The target is an RHS repeat domain-containing protein from Escherichia coli.

Target sequence: DPLQQNTRYQYDRHGQVVQITDARGGNKYLQWNEDGQLTRHTDCSGSQTTWFYDERTRLIRMTDAQSHSTRYGYDDNGHLVEVILADGRTAHYQPDAAG

Starting antibody Fv, numbered sequentially along each chain: VH: EVQLLESGGGLEQPGGSLRLSCVVSGFTFSESIMNWVRQAPGKGLEWVAIIREGGGRKYHADSVKGRFTISRDDSKNTLFLQMNNLRAEDTAVYYCTTRGLSESGTPELFWGQGTLVTVSS VL: DIVMTQSPLSLPVSPGEPASISCRSTQSEELQRLAPPDWYLQKPGQSPQLLIYLASNRASGVPDRFSGSGSGTYFTLKISRVEAEDFGVYYCVQRFQLPITFGQGTKLEIK

The two are predicted to dock like this:
């Protein structure tokens, strides 16, 4: 795995990756919330992807580098029931009787 | 050297209570994110609870929510798990665990030796 | 909750032979790409230890016969030549969305 031998990582005090430097010196940055969940990735060009979470630590929105957002909806039991893409396409899920 | 030492396990009846302790040394406990993870005999690992530095943010697995409470006392470098209304399915070895950095600066996982909780009538 | 599904659950091998263990995640592909799972090893009678973090990075002290990889929501741990100290139960773990969830475990055992 010679390409990974040249990749360097920087970590926060909790062992989470905050920076990845590839063999050519390109940097990618990661940000984490206080719950240990990924909230932002910044690639070598400065393009950003952002993840948003609710008070129950569930993923509710992802915004890509083109500012297109995907939204995630949950039922009262915490099951994912809806994904809405930036272009309006929507997937709906129904938990079965087993959950 | 990082050390995590659990205690407080034992035999209890359904509906009973136990309090587990985990005494920590070898890193700055007040800045740590601490977890309890359990393993029923012959079974896999199950996350039980997490508590962030400062103690204000804590979360419990649904299987124990309302019955177990994670807490910490930073002045004593001690993590706790208060277990109420015990059930047979709570029988397990309970580990305290945290992630941190190795001496070389890469991620490392620190675990205690575990303490056995047995719930049977 | 994010479900981690391992295969196989039991893997008998002889020392010196290769081994391969897989893990599939129900996490979104985009998040999983940047925050992929870890692998833990629990040797008999011991507490778990970190083997591989973020799908492919060996933890301190882990021999290079261990390698991890992944694509999308599917991840693989490989051991190029199994040694006596490698037997035990392997778990894939996602810790980036609560609840923290583990695969069922794969018991690597002597054939």
């Amino acid at each position: 795995d010679p390409l990974q031998q040249n990749t360097r990582y920087q970590y926060d005090r909790h062992g989470q990756v905050v920076q990845i430097t590839d063999a050519r010196g390109g940097n990618k940055y990661l940000q984490w919330n206080e719950d240990g969940q990924l909230t932002r990735h910044t690639d070598c060009s400065g393009s950003q992807t952002t993840w948003f979470y609710d008070e129950r630590t569930r993923l509710i929105r992802m915004t890509d580098a083109q500012s297109h957002s995907t939204r995630y909806g949950y039922d009262d039991n915490g099951h994912l029931v809806e994904v809405i893409l930036a272009d309006g396409r929507t997937a709906h899920y129904q938990p079965d009787a087993a959950g | 050297e990082v050390q995590l030492l659990e205690s407080g396990g034992g035999l209890e009846q359904p509906g009973g209570s136990l309090r587990l302790s985990c005494v920590v040394s070898g890193f700055t406990f007040s800045e740590s994110i601490m977890n309890w993870v359990r393993q029923a005999p012959g079974k896999g690992l199950e996350w039980v609870a997490i508590i962030r530095e400062g103690g204000g943010r804590k979360y419990h697995a649904d299987s124990v929510k309302g019955r177990f409470t994670i807490s910490r006392d930073d002045s004593k470098n001690t993590l706790f798990l208060q277990m109420n209304n015990l059930r047979a399915e709570d029988t397990a070895v309970y580990y305290c665990t945290t992630r941190g950095l190795s001496e070389s600066g890469t991620p490392e996982l620190f675990w205690g030796q575990g303490t056995l909780v047995t719930v049977s009538s | 909750d994010i479900v981690m599904t391992q295969s196989p659950l039991s893997l008998p091998v002889s020392p010196g032979e290769p081994a391969s263990i897989s893990c599939r995640s129900t996490q979104s592909e985009e998040l999983q790409r940047l925050a992929p799972p870890d692998w833990y090893l629990q040797k008999p009678g011991q507490s778990p230890q970190l083997l591989i973090y973020l799908a492919s990075n060996r933890a301190s002290g882990v021999p290079d016969r261990f390698s991890g990889s992944g694509s999308g929501t599917y991840f693989t741990l490989k051991i190029s030549r199994v040694e006596a100290e490698d037997f035990g139960v392997y778990y894939c773990v996602q810790r980036f969305q609560l609840p923290i969830t583990f695969g069922q475990g794969t018991k690597l055992e002597i054939k």

All structures and binding effects described here are predicted by computation, not measured in a laboratory.

Q: The starting design has no reliable modelled pose, so VL Q32 in CDR-L1 has no assignable contacts. What does VL Q32M do?

A: It is predicted to be neutral. Replacing the polar amide with a hydrophobic thioether leaves the pose unresolved, and the starting design remains the incumbent.

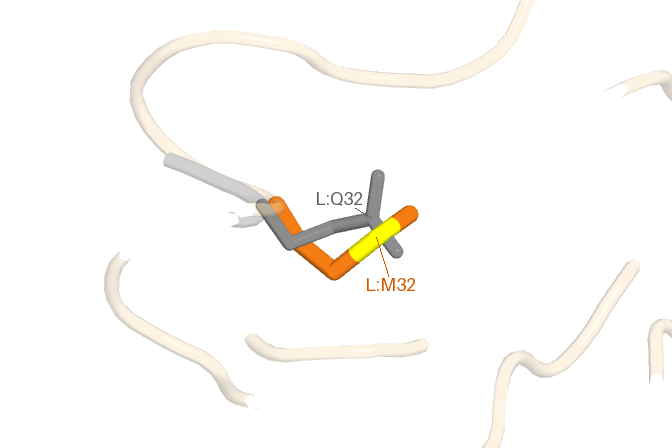
VL Q32M, with no target residue near enough to draw; close-ups show the old side chain in gray, the new one in orange and target residues in blue. Throughout, dashed lines are the polar contacts of just the one model drawn; the text follows the consensus of the predictions, so the two can differ.

Q: VL L34, in the same loop, likewise has no known partners. How does VL L34F fare?

A: This variant is superior by the score and becomes the incumbent. A credible pose emerges, with VL F34 lying against target L38, H41 and W51. A broad aromatic ring probably covers this patch of aliphatic and ring side chains better than leucine can.

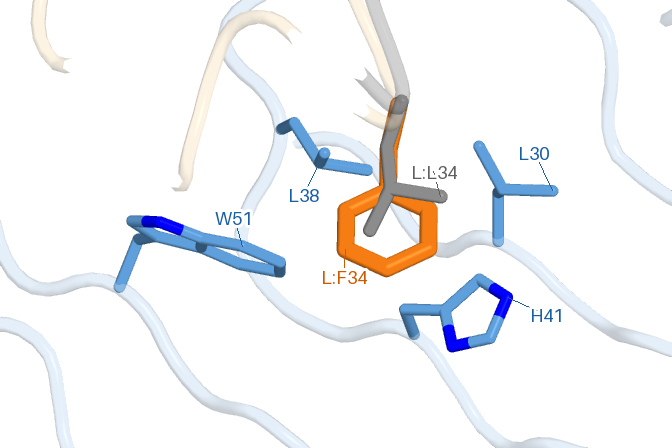
VL L34F with target L30, L38, H41 and W51.

Q: In CDR-H3, VH G100 grazes target R13, H14 and G15, VH L101 rests on target Y11, R13 and G15, and VH P107 meets target Y11 and G15. What follows from VH G100Q, L101K and P107K together?

A: The combination is predicted to be strongly deleterious, and the pose is no longer reliable. Lysines near target R13 may be repelled, and replacing glycine and proline may reshape the loop. No single mutation can be blamed.

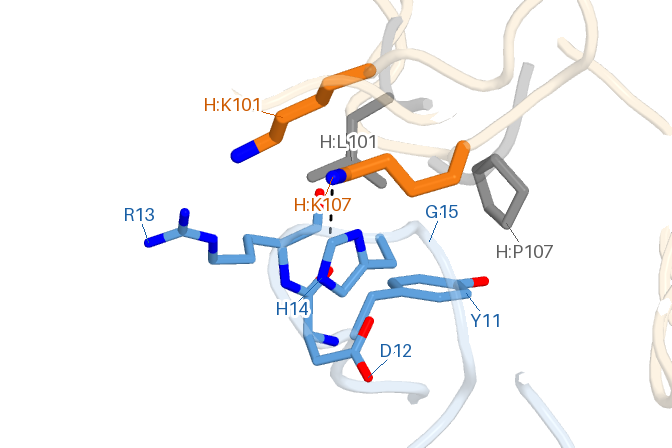
VH P107K and L101K with target Y11, D12, R13, H14 and G15.

Q: What if only VH L101 gives up its packing against target Y11, R13 and G15, through L101N?

A: The variant comes out far behind in the prediction, with no dependable pose. Asparagine is close to leucine in size but polar, which suggests that the surface around target Y11 needs a nonpolar partner.

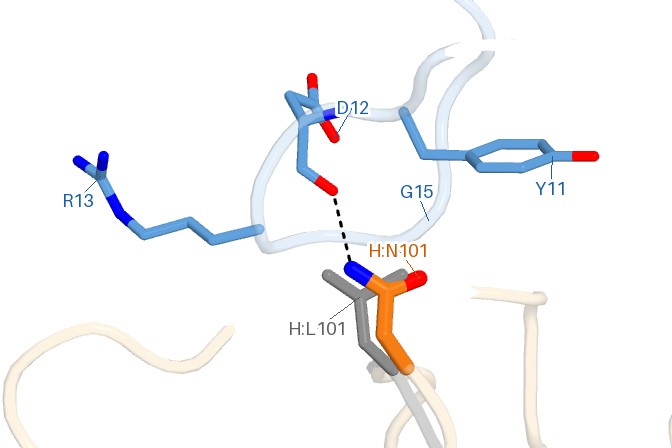
VH L101N with target Y11, D12, R13 and G15.

Q: VH G100 skims target residues 13 to 15, VH L101 lies on target Y11, R13 and G15, and VL F34 covers target L38, H41 and W51. What is the effect of VH G100R, VH L101P and VL F34L?

A: They are computed to be highly unfavorable, and the model cannot place the binder with confidence. The variant removes both the ring that first brought a pose and a leucine already shown to be sensitive. Either loss might suffice, so little can be said about the arginine.

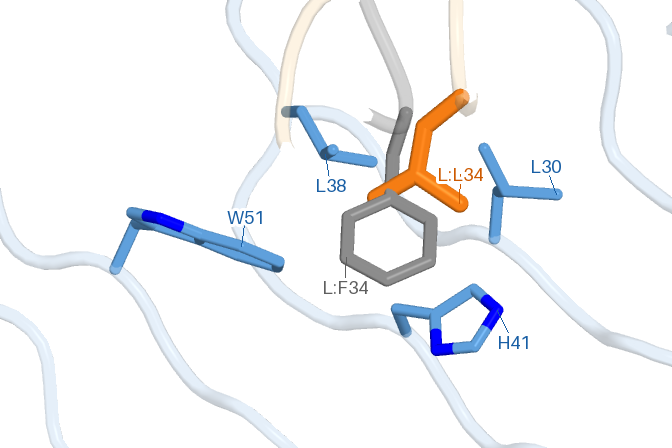
VL F34L with target L30, L38, H41 and W51.

Q: VL L31 in CDR-L1 sits against target L38 and W51. How does VL L31F compare with the incumbent?

A: It is far inferior by the score, and no trustworthy pose remains. Although phenylalanine helps at nearby VL position 34, this site seems to fit leucine's shape, and a rigid ring may crowd the target residues.

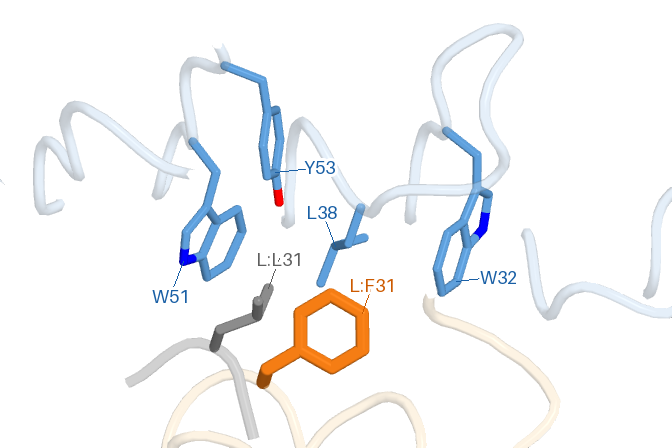
VL L31F with target W32, L38, W51 and Y53.

Q: VL E30 touches target M62. In CDR-L3, VL F96 leans on target W32 and makes a backbone hydrogen bond to target Q37, while VL P99 has no stable partner. What do VL E30L, F96L and P99R do?

A: Together they are predicted to be neutral, so the incumbent stays. The pose shifts: VL L30 reaches target W51, VL L96 keeps the W32 contact without the hydrogen bond, and VL R99 finds no partner.

Elsewhere, VH R99 gains a hydrogen bond to the backbone of target H14, VL L54 meets target Y9, and VL F34 trades target W51 for L30. VL Y53 loses its hydrogen bond to target Y11, and VH R57 its packing on target E34. Gains and losses may cancel, so the individual mutations need not be harmless.

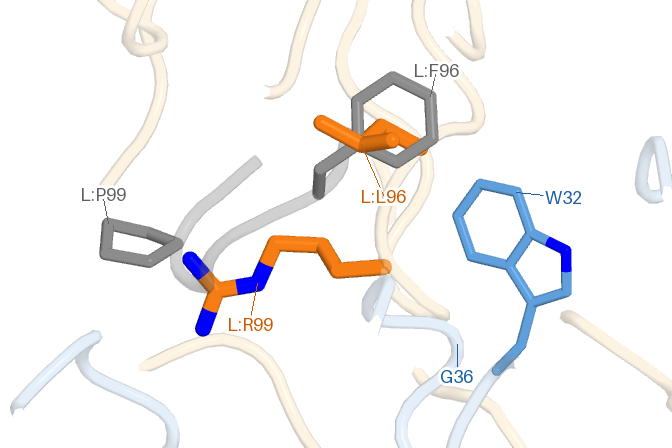
VL F96L and P99R with target W32 and G36.

Q: VH E53 in CDR-H2 forms a salt bridge with target R13, VL L98 contacts target T57, and VL I100 has no lasting contact. What comes of VH E53D, VL L98R and VL I100F?

A: The prediction puts this variant behind. VH D53 keeps the salt bridge, VL R98 lies against target D35, and VL F100 remains unengaged. VH E31 gains a backbone hydrogen bond to target H14, but VL F96 loses its bond to target Q37 and VH R57 stops packing on target E34. Disturbed seating of CDR-L3 is a possible cause, though the mutations cannot be separated.

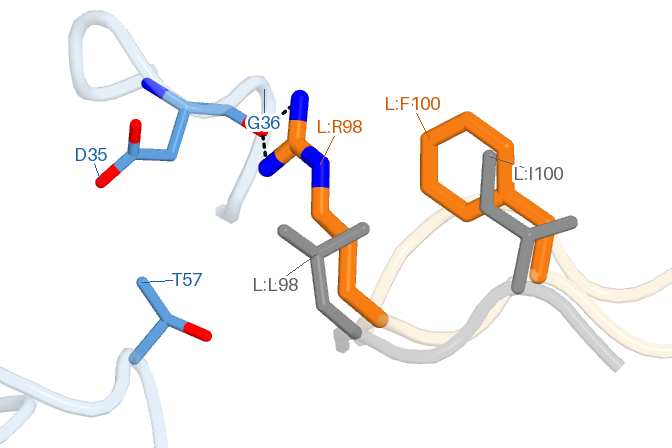
VL L98R and I100F with target D35, G36 and T57.

Q: VL Q97 in CDR-L3 rests against target R58. What is the result of VL Q97Y?

A: A large deleterious effect is predicted, along with loss of a reliable pose. Tyrosine can pair well with arginine, but its ring may be too bulky for the space glutamine occupies.

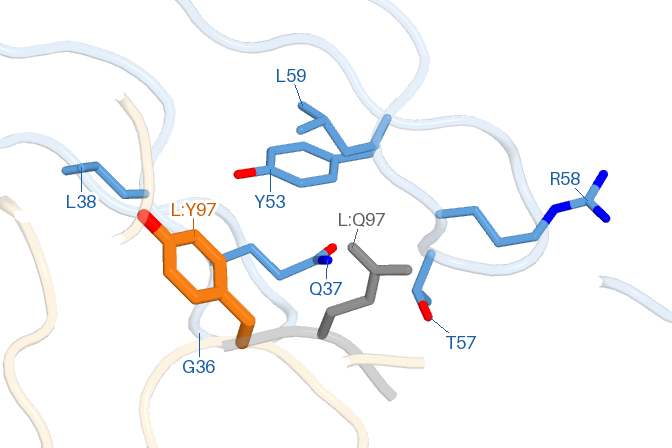
VL Q97Y, with the variant laid onto the earlier design's pose, beside target G36, Q37, L38, Y53, T57, R58 and L59.

Q: How does VH L101V fare, given the leucine's contacts with target Y11, R13 and G15?

A: It is computed to be unfavorable, though less severely than asparagine, and its pose is uncertain. Valine is nonpolar but shorter and branched nearer the backbone. The site therefore appears to need leucine's reach as well as its hydrophobicity.

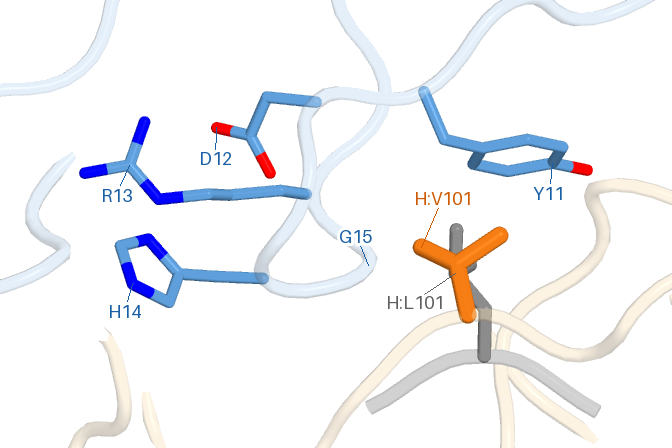
VH L101V with target Y11, D12, R13, H14 and G15.

Q: What happens when VL Q97, the neighbor of target R58, undergoes Q97K?

A: The variant falls far behind in the prediction and has no convincing pose. Lysine's charge may be repelled by target R58. With the tyrosine result, this suggests that a slim, neutral, polar side chain suits the position.

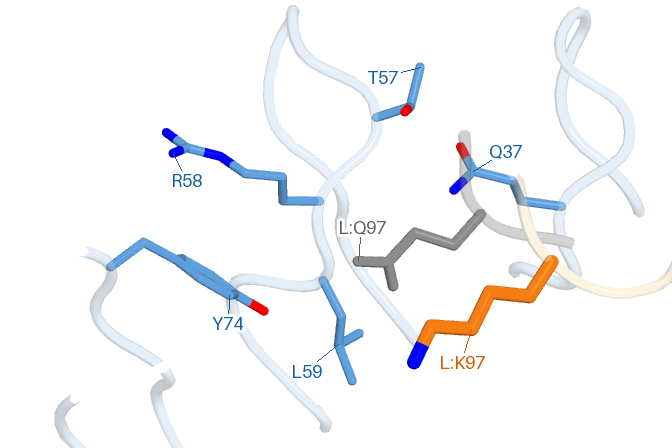
VL Q97K with target Q37, T57, R58, L59 and Y74.

Q: VL L31 packs against target L38 and W51. What does VL L31P do?

A: By the score it is greatly inferior, again without a dependable pose. Proline offers less reach and constrains the backbone. Since phenylalanine is also disfavored, leucine's particular size and shape probably matter here.

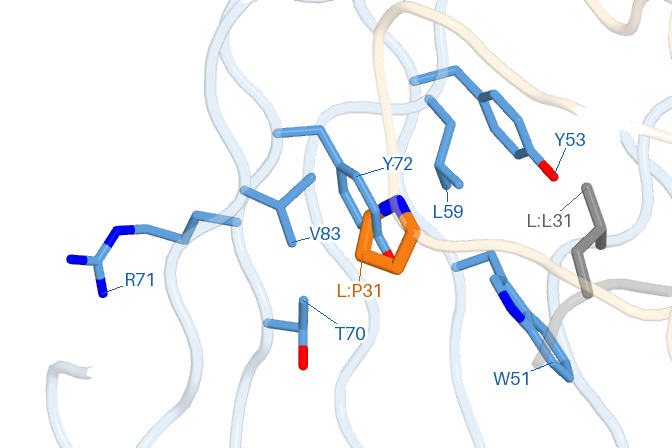
VL L31P, with the variant laid onto the earlier design's pose, beside target W51, Y53, L59, T70, R71, Y72 and V83.

Q: VH R99 brushes target H14 and G15, VL F34 lies on target L38, H41 and W51, and VL R95 lightly touches target Q16 and G36. How do VH R99K, VL F34L and VL R95S perform together?

A: They are predicted to be severely deleterious, and the pose becomes unreliable. Every design so far with leucine at VL position 34 lacks a firm pose, making that reversion a plausible cause. The effects of the other mutations remain hidden.

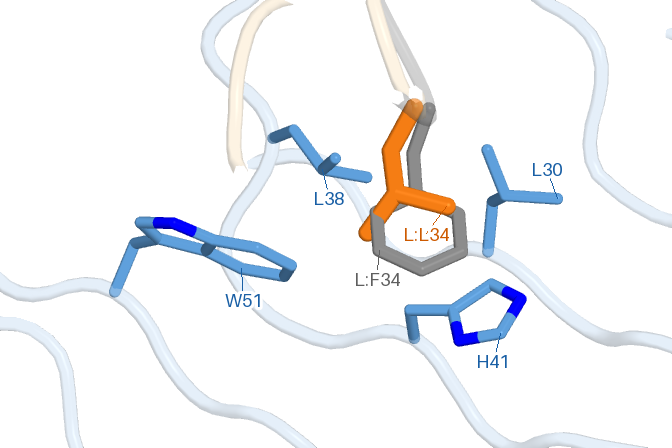
VL F34L with target L30, L38, H41 and W51.

Q: In CDR-H2, VH R57 packs against target E34 and forms salt bridges with target E34 and D35. Neither VH G56 nor VL I100 has a steady partner. What is the effect of VH G56S, VH R57Y and VL I100L?

A: This variant comes out ahead in the prediction and becomes the incumbent, carrying all three mutations forward. VH Y57 only grazes target D35, while VH S56 and VL L100 stay unengaged. As the pose shifts, VH R99 settles against target H14, VL E30 against target W51 and VL F34 against target L30. VH Y59 loses its contacts with target D35 and T57.

The salt bridges are thus dispensable in this combination. Better seating elsewhere may outweigh their loss, but no one mutation can take the credit.

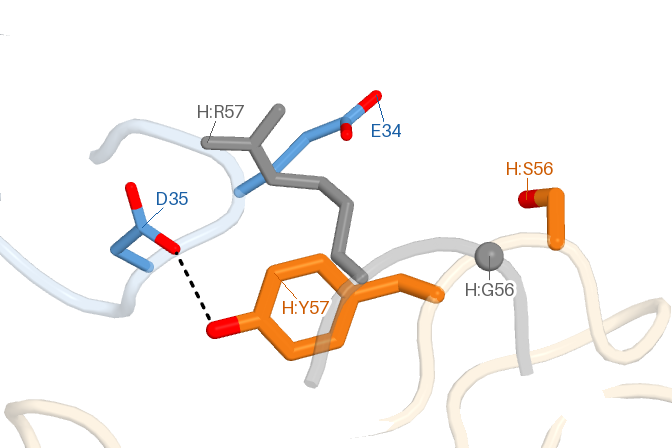
VH R57Y and G56S with target E34 and D35.

Q: VH R99 in CDR-H3 now packs against target H14. What does VH R99K do by itself?

A: It is computed to be favorable, and this variant takes over as incumbent. VH K99 keeps the H14 contact, and VL F96 gains one with target V17. Lysine retains the charge with a smaller tip, which may let the neighboring loops settle closer. Its earlier appearance in a disfavored combination was a poor guide to its effect here.

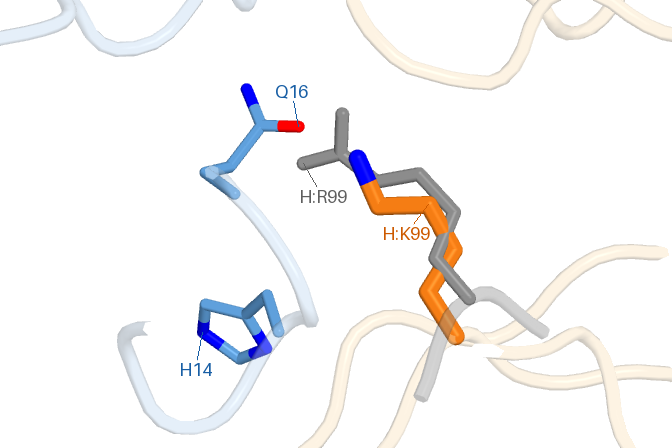
VH R99K with target H14 and Q16.

Q: VH T106 and VL S56 have no persistent contacts, whereas VL F96 lies against target Q16, V17 and W32. What follows from VH T106Y, VL S56R and VL F96L?

A: The set is far inferior by the score. In a shifted pose, VH Y106 just reaches target Y11, VL R56 has no partner, and VL L96 only skims target W32, G36, Q37 and L38. Packing is lost between VH K99 and target H14, VL E30 and target W51, and VL L54 and target Y11. Removing the ring may unseat the interface, although the other mutations could contribute.

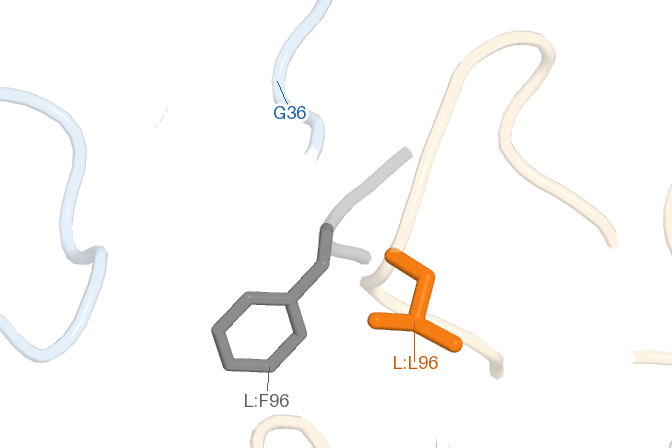
VL F96L near target G36, with the old binder laid onto the new pose.

Q: And what of VL F96L alone, replacing the ring that contacts target Q16, V17 and W32?

A: It too is predicted to be strongly deleterious. VL L96 holds only target W32. VL F34 gains target W51, but VH K99 loses target H14, and the backbone hydrogen bond between VL Q97 and target G36 disappears. The ring seems to brace this pose by spanning target V17 and W32. The earlier neutral variant containing F96L had different accompanying mutations and came from an incumbent without the V17 contact, which may explain its tolerance.

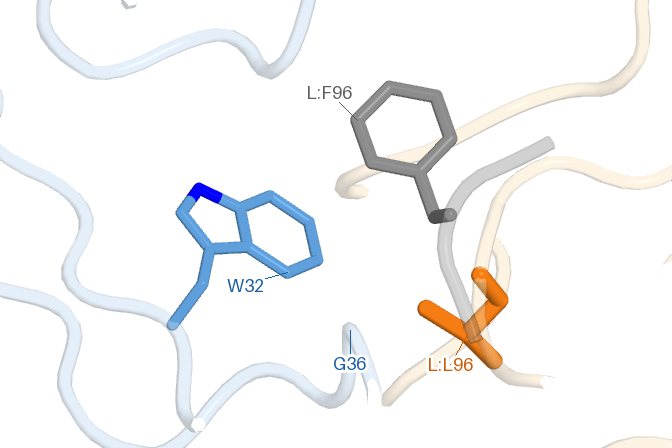
VL F96L near target W32 and G36, with the old binder laid onto the new pose.

The best design overall carries VL L34F and I100L with VH G56S, R57Y and R99K. It is far superior to the start by the score, and its predicted interface is moderately confident.

Final sequence: VH: EVQLLESGGGLEQPGGSLRLSCVVSGFTFSESIMNWVRQAPGKGLEWVAIIREGGSYKYHADSVKGRFTISRDDSKNTLFLQMNNLRAEDTAVYYCTTKGLSESGTPELFWGQGTLVTVSS VL: DIVMTQSPLSLPVSPGEPASISCRSTQSEELQRFAPPDWYLQKPGQSPQLLIYLASNRASGVPDRFSGSGSGTYFTLKISRVEAEDFGVYYCVQRFQLPLTFGQGTKLEIK

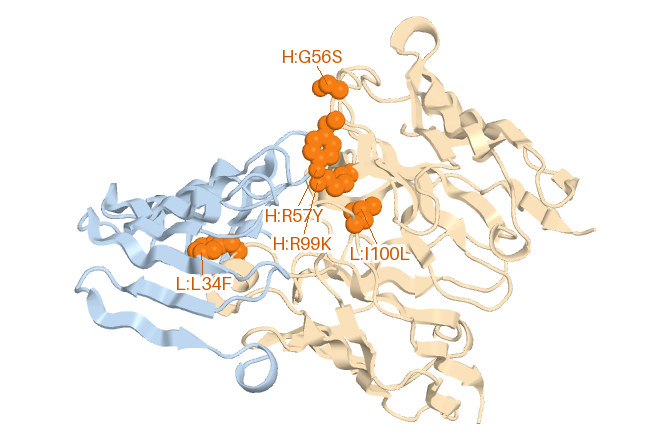
The whole final complex, with the target in pale blue, the binder in pale orange and side chains that differ from the start as orange spheres.

The predictions favor well-fitted nonpolar side chains on the target's exposed strands and adjoining loops. These are an aromatic ring at VL 34 against target L30, L38 and H41, another at VL 96 against target Q16, V17 and W32, and leucines at VL 31 against target L38 and W51 and at VH 101 against target Y11. VH P107 and VL L54 also cover target Y11, though neither is tested alone.

Around this core, the predictions prefer lysine at VH 99 beside target H14 and glutamine at VL 97 beside target Q37. In the final model, VL Q97 and L98 pair their backbones with target G36 and D35, VH E31 forms a salt bridge with target R13, and VH E53 and Y57 hydrogen bond to target H14 and D35, respectively.

The changes to avoid, by these computations, are leucine in place of either aromatic ring in this pose, a shorter or polar residue at VH 101, phenylalanine or proline at VL 31, and tyrosine or lysine at VL 97.